Q: What is the target, and where does the binder sit?

A: It is L-2,4-diaminobutyric acid acetyltransferase from Bordetella parapertussis. The binder, a nanobody, is modelled against a site where loops carrying prolines and aspartates meet strands and helices. Every structure and binding effect here is inferred by computation, not observed.

Q: The target sequence is: MRKDETSNTSPDISVAQPASALRYHLRPPRRNDGAAIHQLVSECPPLDLNSLYAYLLLCEHHAHTCVVAESPGGRIDGFVSAYLLPTRPDVLFVWQVAVHSRARGHRLGRAMLGHILERQECRHVRHLETTVGPDNQASRRTFAGLAGERGAHVSEQPFFDRQAFGGADHDDEMLLRIGPFTHPPH

The starting nanobody is: EVQLVESGGGLVQAGGSLRLSCAASGFTFSSYSFGWYRQAPGKQRVVVASIYADGSTYYPDSVKGRFTISRDNAKNTVYLQMNSLKPEDTAVYYCAKWRGSRIGGSIHWGQGTQVTVSS

Numbering is sequential along each chain, not by an antibody scheme. What do the binder substitutions Y52R, A53S, G100L and I103T do?

A: Their predicted effect is positive, making this the current lead. In CDR2, Arg52 trades tyrosine's packing on target Leu49 for salt bridges to Asp48 and Asp169, while Ser53 adds hydrogen bonding to Asp169. In CDR3, where glycine made little contact, Leu100 pairs its backbone with target Asp169 and Asp171. Thr103 gives up isoleucine's packing but hydrogen-bonds to target Thr131 and Ser139. The pose shifts, and no substitution can be credited alone.

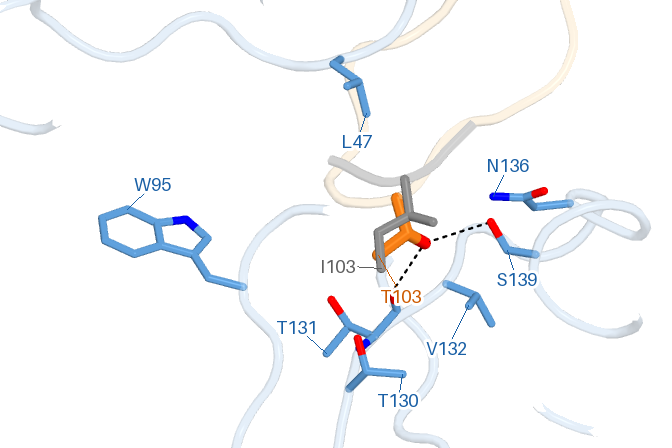
I103T among target Thr131, Asn136 and Ser139, with the old side chain gray, the new one orange and target residues blue. The close-ups each come from a single predicted structure, whose polar contacts are dashed; some don't hold up in repeat predictions, and the text doesn't count them.

Q: What about S33A, Y58N, R99G and R102P?

A: This design is predicted to bind far worse. Ala33 loses a hydrogen bond to target Asp169, Asn58 loses one to target Ser42, and Gly99 sheds most of arginine's packing. Pro102 gives up the salt bridge to target Asp48 and the backbone bond to Glu173, plausibly because proline has neither a charge nor an amide hydrogen.

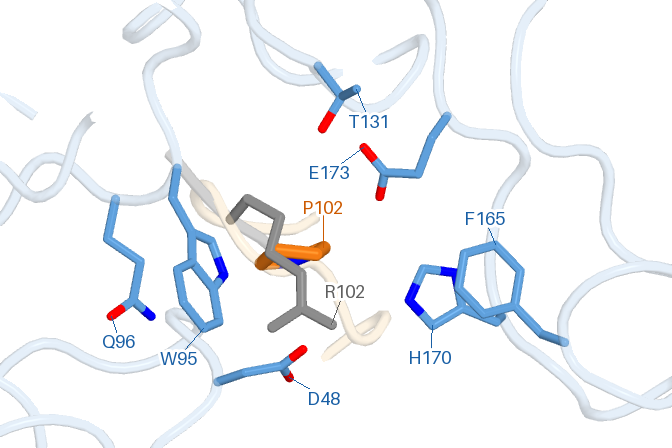
R102P beside target Asp48, Gln96 and Glu173.

Q: And S53H, R102Y and G105F?

A: They are predicted to be severely damaging. They replace Ser53, which bonds to target Asp169, and Arg102, which pairs with target Asp48. The new rings may crowd the site, but no reliable pose emerges to confirm that.

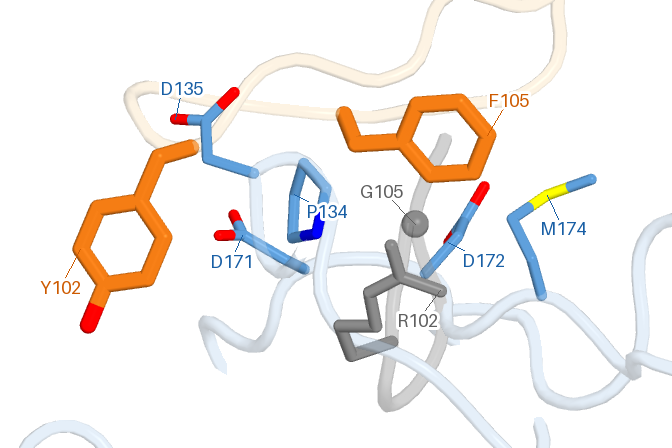
R102Y and G105F near target Asp135 and Asp171, with the old binder overlaid on the new pose.

Q: How do R52Y, S53A and W98E fare?

A: The predicted effect is strongly negative, and the binder's placement is uncertain. CDR2 loses the side chains that bond to the target's aspartates, and a charge replaces the ring lying against target Pro45 and Pro46. Glutamate probably suits this acidic site poorly.

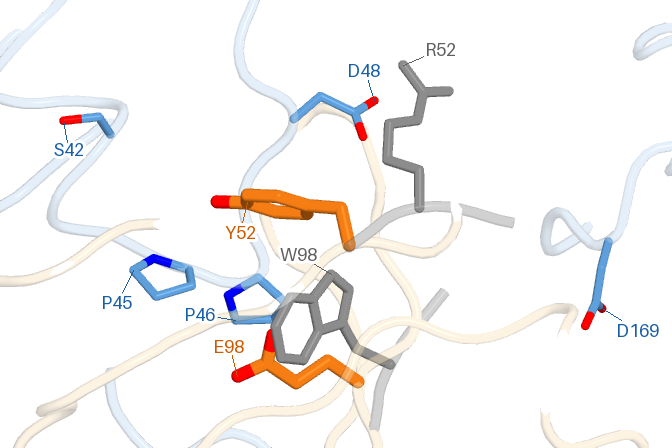
W98E and R52Y with target Pro45, Pro46, Asp48 and Asp169.

Q: What does R102S do alone?

A: It is predicted to be advantageous and joins the current lead. Serine surrenders the salt bridge to target Asp48, but keeps the backbone bond to Glu173, adds a side-chain bond to it and rests against Trp95. A small hydroxyl-bearing residue seems to fit here better than a long cation.

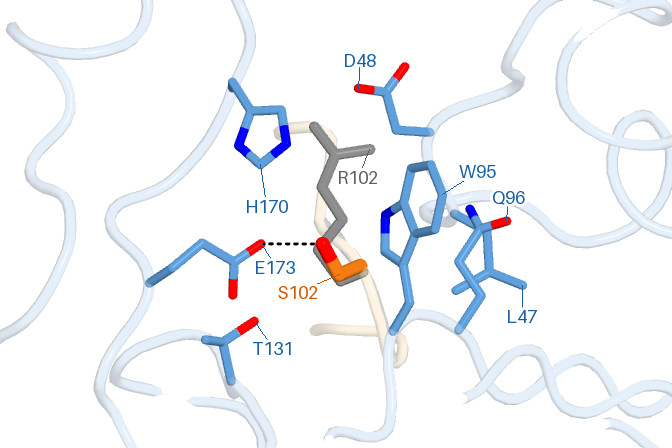
R102S among target Asp48, Trp95 and Glu173.

Q: What follows from Y58L, R99N and L100R?

A: The nanobody is predicted to bind worse. Leu58 keeps tyrosine's packing partners, but Asn99 contacts only target Asp171, and Arg100 loses leucine's hold on target Asp48 and Asp169. The pose moves, separating binder Arg52 from target Asp48, which may add to the cost.

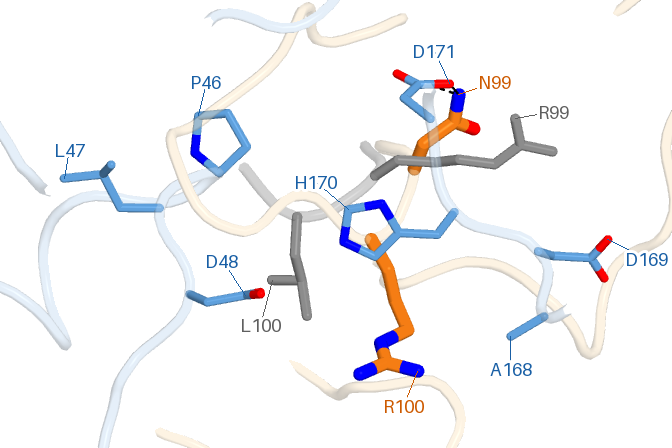
L100R and R99N beside target Asp169, His170 and Asp171.

Q: And the round with S31Y, R52L, W98F and G105H?

A: Its predicted effect is strongly negative. Tyr31 remains peripheral, Phe98 still covers the target's prolines, and His105 gains a hydrogen bond to target Asp171. Leu52, however, cannot replace arginine's salt bridge to target Asp48, a likely contributor.

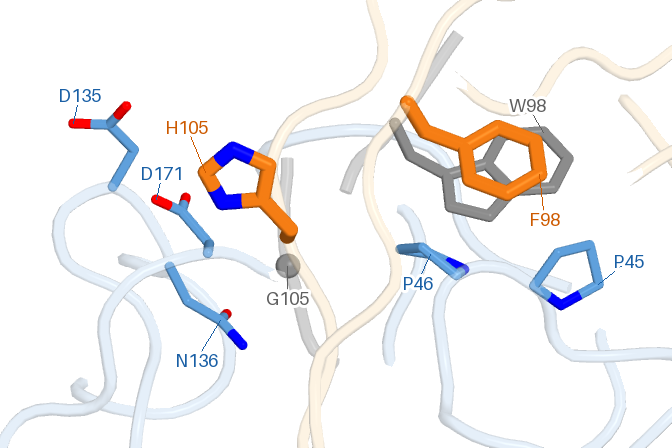
G105H and W98F with target Pro45, Pro46, Asp135 and Asp171.

Q: What about S33A, T57A and W98L?

A: This combination is predicted to bind better and becomes the current lead. Ala33 rests against target Asp169 instead of hydrogen-bonding to it, and position 57 has no lasting contact either way. Leu98 keeps target Pro46 but releases Pro45, which binder Tyr37 and Ser50 now engage. The smaller residue may let them settle closer, though its effect is not isolated.

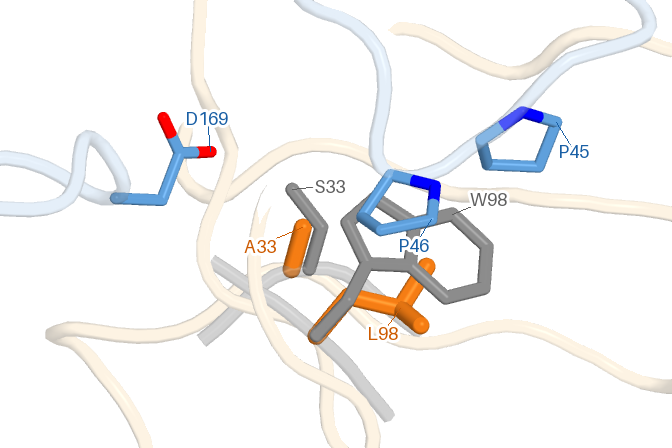
W98L and S33A with target Pro45, Pro46 and Asp169.

Q: What happens with R99T?

A: It is predicted to be tolerated, with essentially no change, so the current lead keeps Arg99. Threonine removes a positive charge near target Arg162 but also loses packing against Arg162, His170 and Asp171. The relief and the loss may cancel.

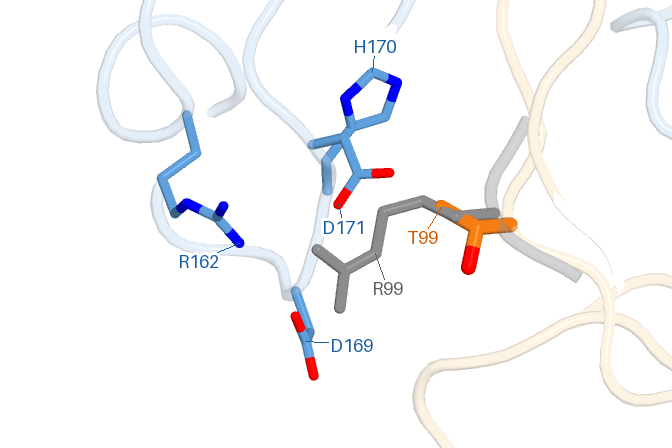
R99T near target Arg162, His170 and Asp171.

Q: How about L98K, G105E, S106Y and I107Y?

A: The set is predicted to be very damaging. In the current lead, Leu98 and Ile107 lie against target Pro46, and binder Gly105 bonds to its backbone. Charge and bulk may disrupt that arrangement, but there is no dependable pose to inspect.

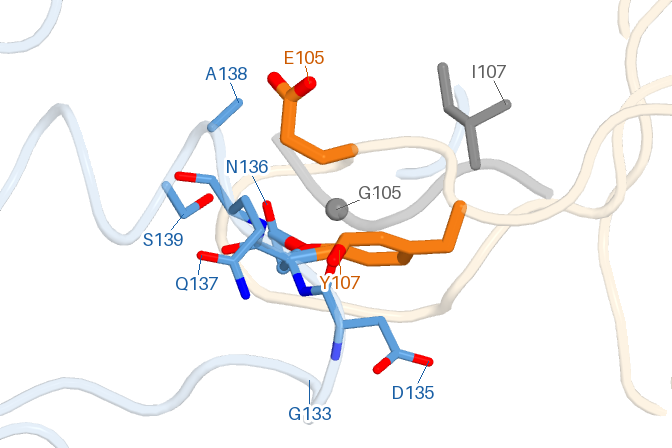
I107Y and G105E near target Asp135 and Asn136, with the old binder overlaid on the new pose.

Q: And Y58N, L98G, R99G and S102R?

A: Predicted binding is far worse, with the docking unresolved. The glycines remove side chains that meet target Pro46 and His170, and may loosen CDR3. The ring against target Leu49 and the hydroxyl bonded to Glu173 also go.

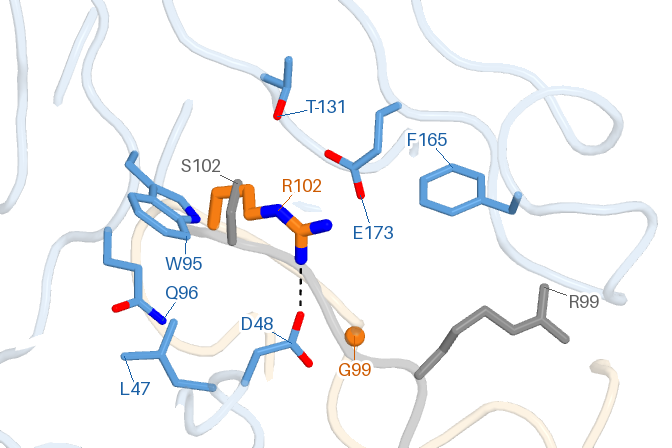
S102R and R99G with target Asp48, Trp95 and Glu173.

Q: What does S102H do?

A: The predicted effect is slightly negative. Histidine hydrogen-bonds to target Asp48 and Trp95 and keeps the backbone bond to Glu173, but loses serine's side-chain bonds to Thr131 and Glu173. Binder Arg52 also loses its bridge to target Asp169. The new contacts appear to compensate for most of this.

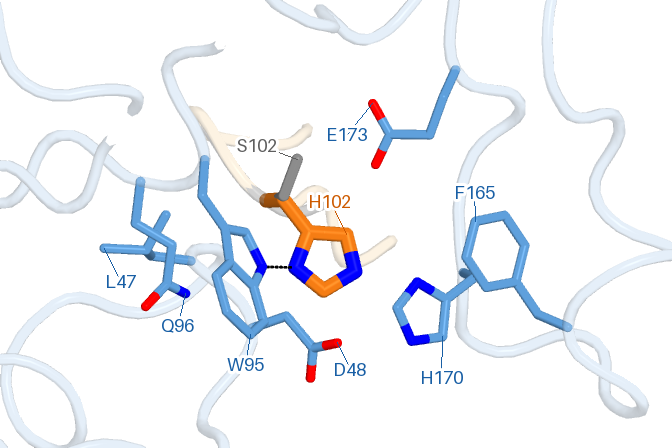
S102H among target Asp48, Trp95, His170 and Glu173.

Q: And G104S?

A: It is predicted to bind worse. Glycine's backbone bond to target Asn136 disappears, and serine only grazes its surroundings. Binder Arg52 again loses its bridge to target Asp169, suggesting that even a small side chain here alters how the nanobody sits.

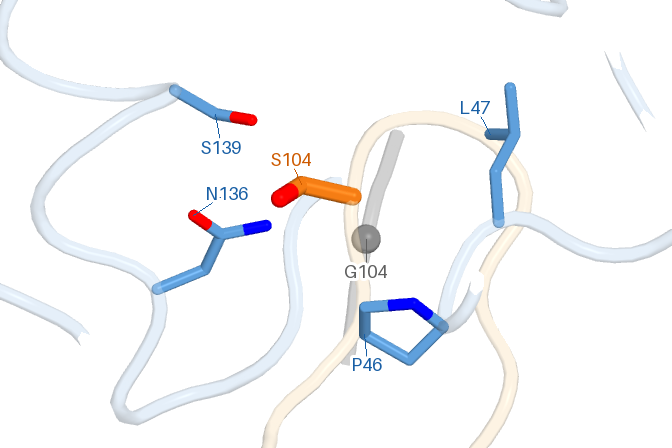
G104S near target Pro46, Leu47, Asn136 and Ser139.

Q: What about R52D, S102R and G104S together?

A: They are predicted to be highly damaging. Arg102 forms a salt bridge with target Glu173, and Ser104 bonds to target Asn136, but Asp52 loses arginine's bridges to target Asp48 and Asp169. Repulsion between the aspartates is a plausible cause.

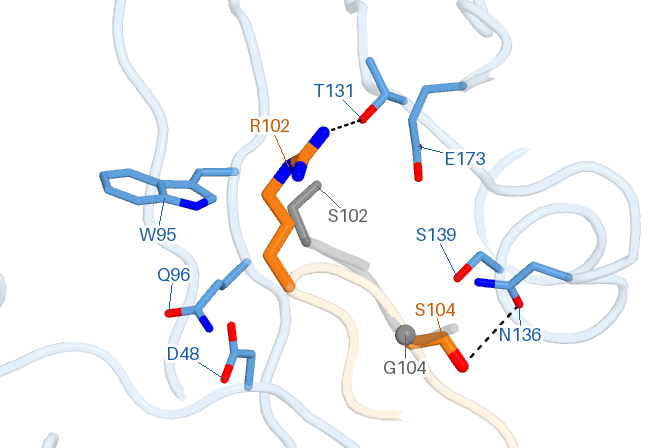
S102R and G104S with target Trp95, Asn136 and Glu173.

Q: How does the round with A33Y, Y59L, S101D and S102K go?

A: Its predicted effect is sharply negative, and no trustworthy pose results. Both replaced serines hydrogen-bond to target Glu173 in the current lead. Binder Asp101 could repel that carboxylate, while Tyr33 and Lys102 may need more room than they have.

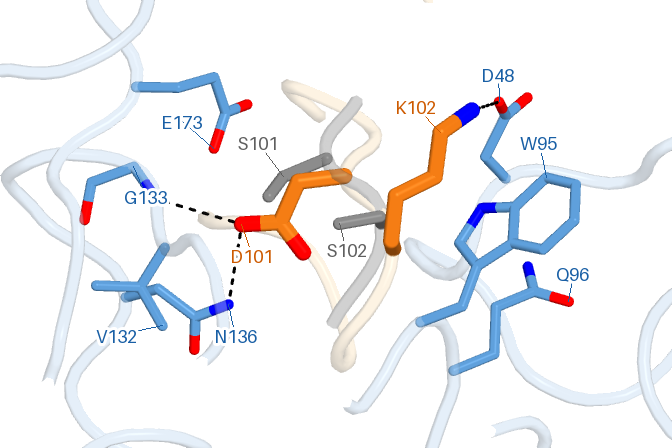
S101D and S102K among target Asp48, Gly133 and Glu173.

Q: And R52E, L98W and S102R?

A: This variant is predicted to bind much worse. Trp98 regains target Pro45 and Arg102 pairs with target Asp48, but Glu52 forfeits arginine's salt bridges. Since Trp98 and Arg102 both occur in an earlier lead, suspicion falls on the charge reversal, although reverting them may cost something too.

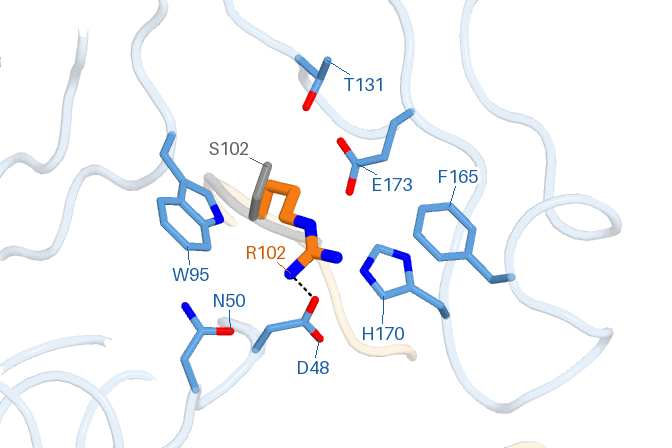
S102R beside target Asp48, Trp95 and Glu173.

Q: What do L100R, S101G, S102R and T103S do?

A: The predicted effect is large and negative. Both new arginines form salt bridges with target Asp48, and Arg100 also reaches target Asp169, but binder Arg52 loses those same partners. Gly101 drops the hydroxyl bonds to target Gly133 and Glu173, and Ser103 loses a backbone bond to target Ser139. The added charges seem to displace existing pairings.

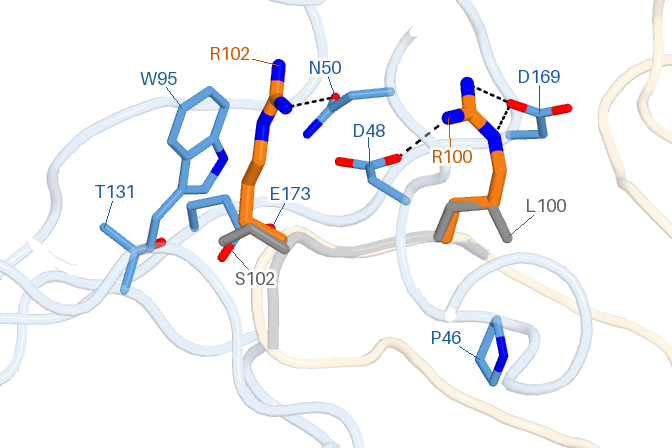
S102R and L100R with target Asp48, Asp169 and Glu173.

Q: What about G104N?

A: It is predicted to be severely damaging. Asparagine contacts target Val132 and hydrogen-bonds to Ser139, but the backbone bond to Asn136 goes, as does binder Arg52's bridge to target Asp169. Together with G104S, this suggests the loop needs glycine's small size or backbone freedom.

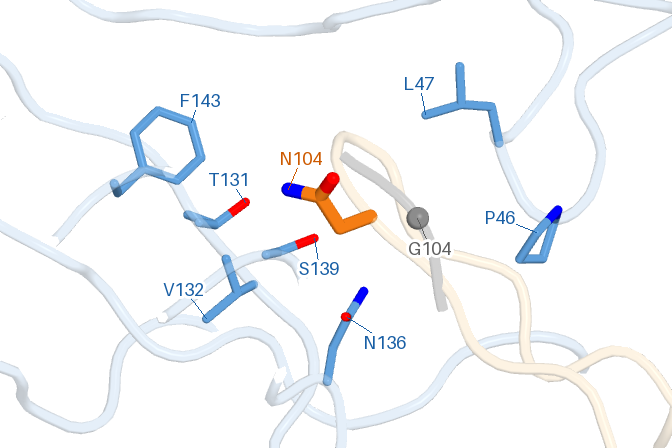
G104N among target Val132, Asn136 and Ser139.

Q: Which design is best overall?

A: The one carrying S33A, Y52R, A53S, T57A, W98L, G100L, R102S and I103T. It is predicted to bind far better than the start, with a confidently modelled interface.

Its sequence is: EVQLVESGGGLVQAGGSLRLSCAASGFTFSSYAFGWYRQAPGKQRVVVASIRSDGSAYYPDSVKGRFTISRDNAKNTVYLQMNSLKPEDTAVYYCAKLRLSSTGGSIHWGQGTQVTVSS

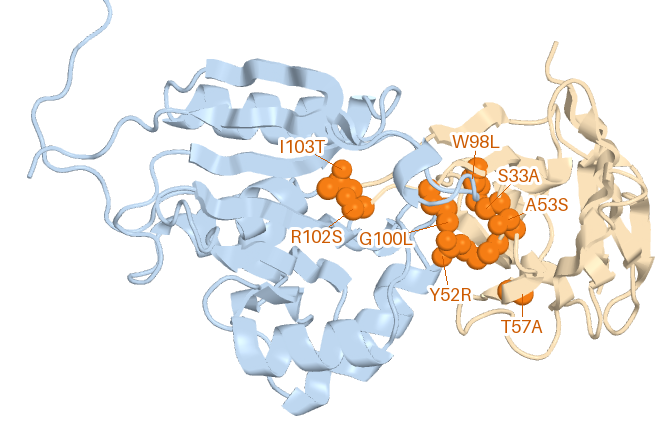
The final complex, with the target pale blue, the binder pale orange and side chains that differ from the start as orange spheres.

Q: So what does this target want from a binder?

A: The predictions favor a CDR3 that binds largely through its backbone and small polar side chains. Leu100 runs along target Asp169 to Asp171, Ser101 and Ser102 offer hydroxyls to target Glu173, Thr103 bonds to target Thr131, and Gly104 meets target Asn136. Single substitutions support serine at 102 and glycine at 104, and show that 99 accepts threonine. The other preferences are inferred from combinations.

Around that core, they favor Arg52 bridging target Asp48 and Asp169, a hydroxyl at binder position 53, Tyr58 against target Ser42 and Leu49, and aliphatic residues at binder positions 98 and 107 against target Pro46. They disfavor acidic or hydrophobic replacements for Arg52, added bulk at 104, and extra CDR3 arginines that compete for aspartates already paired.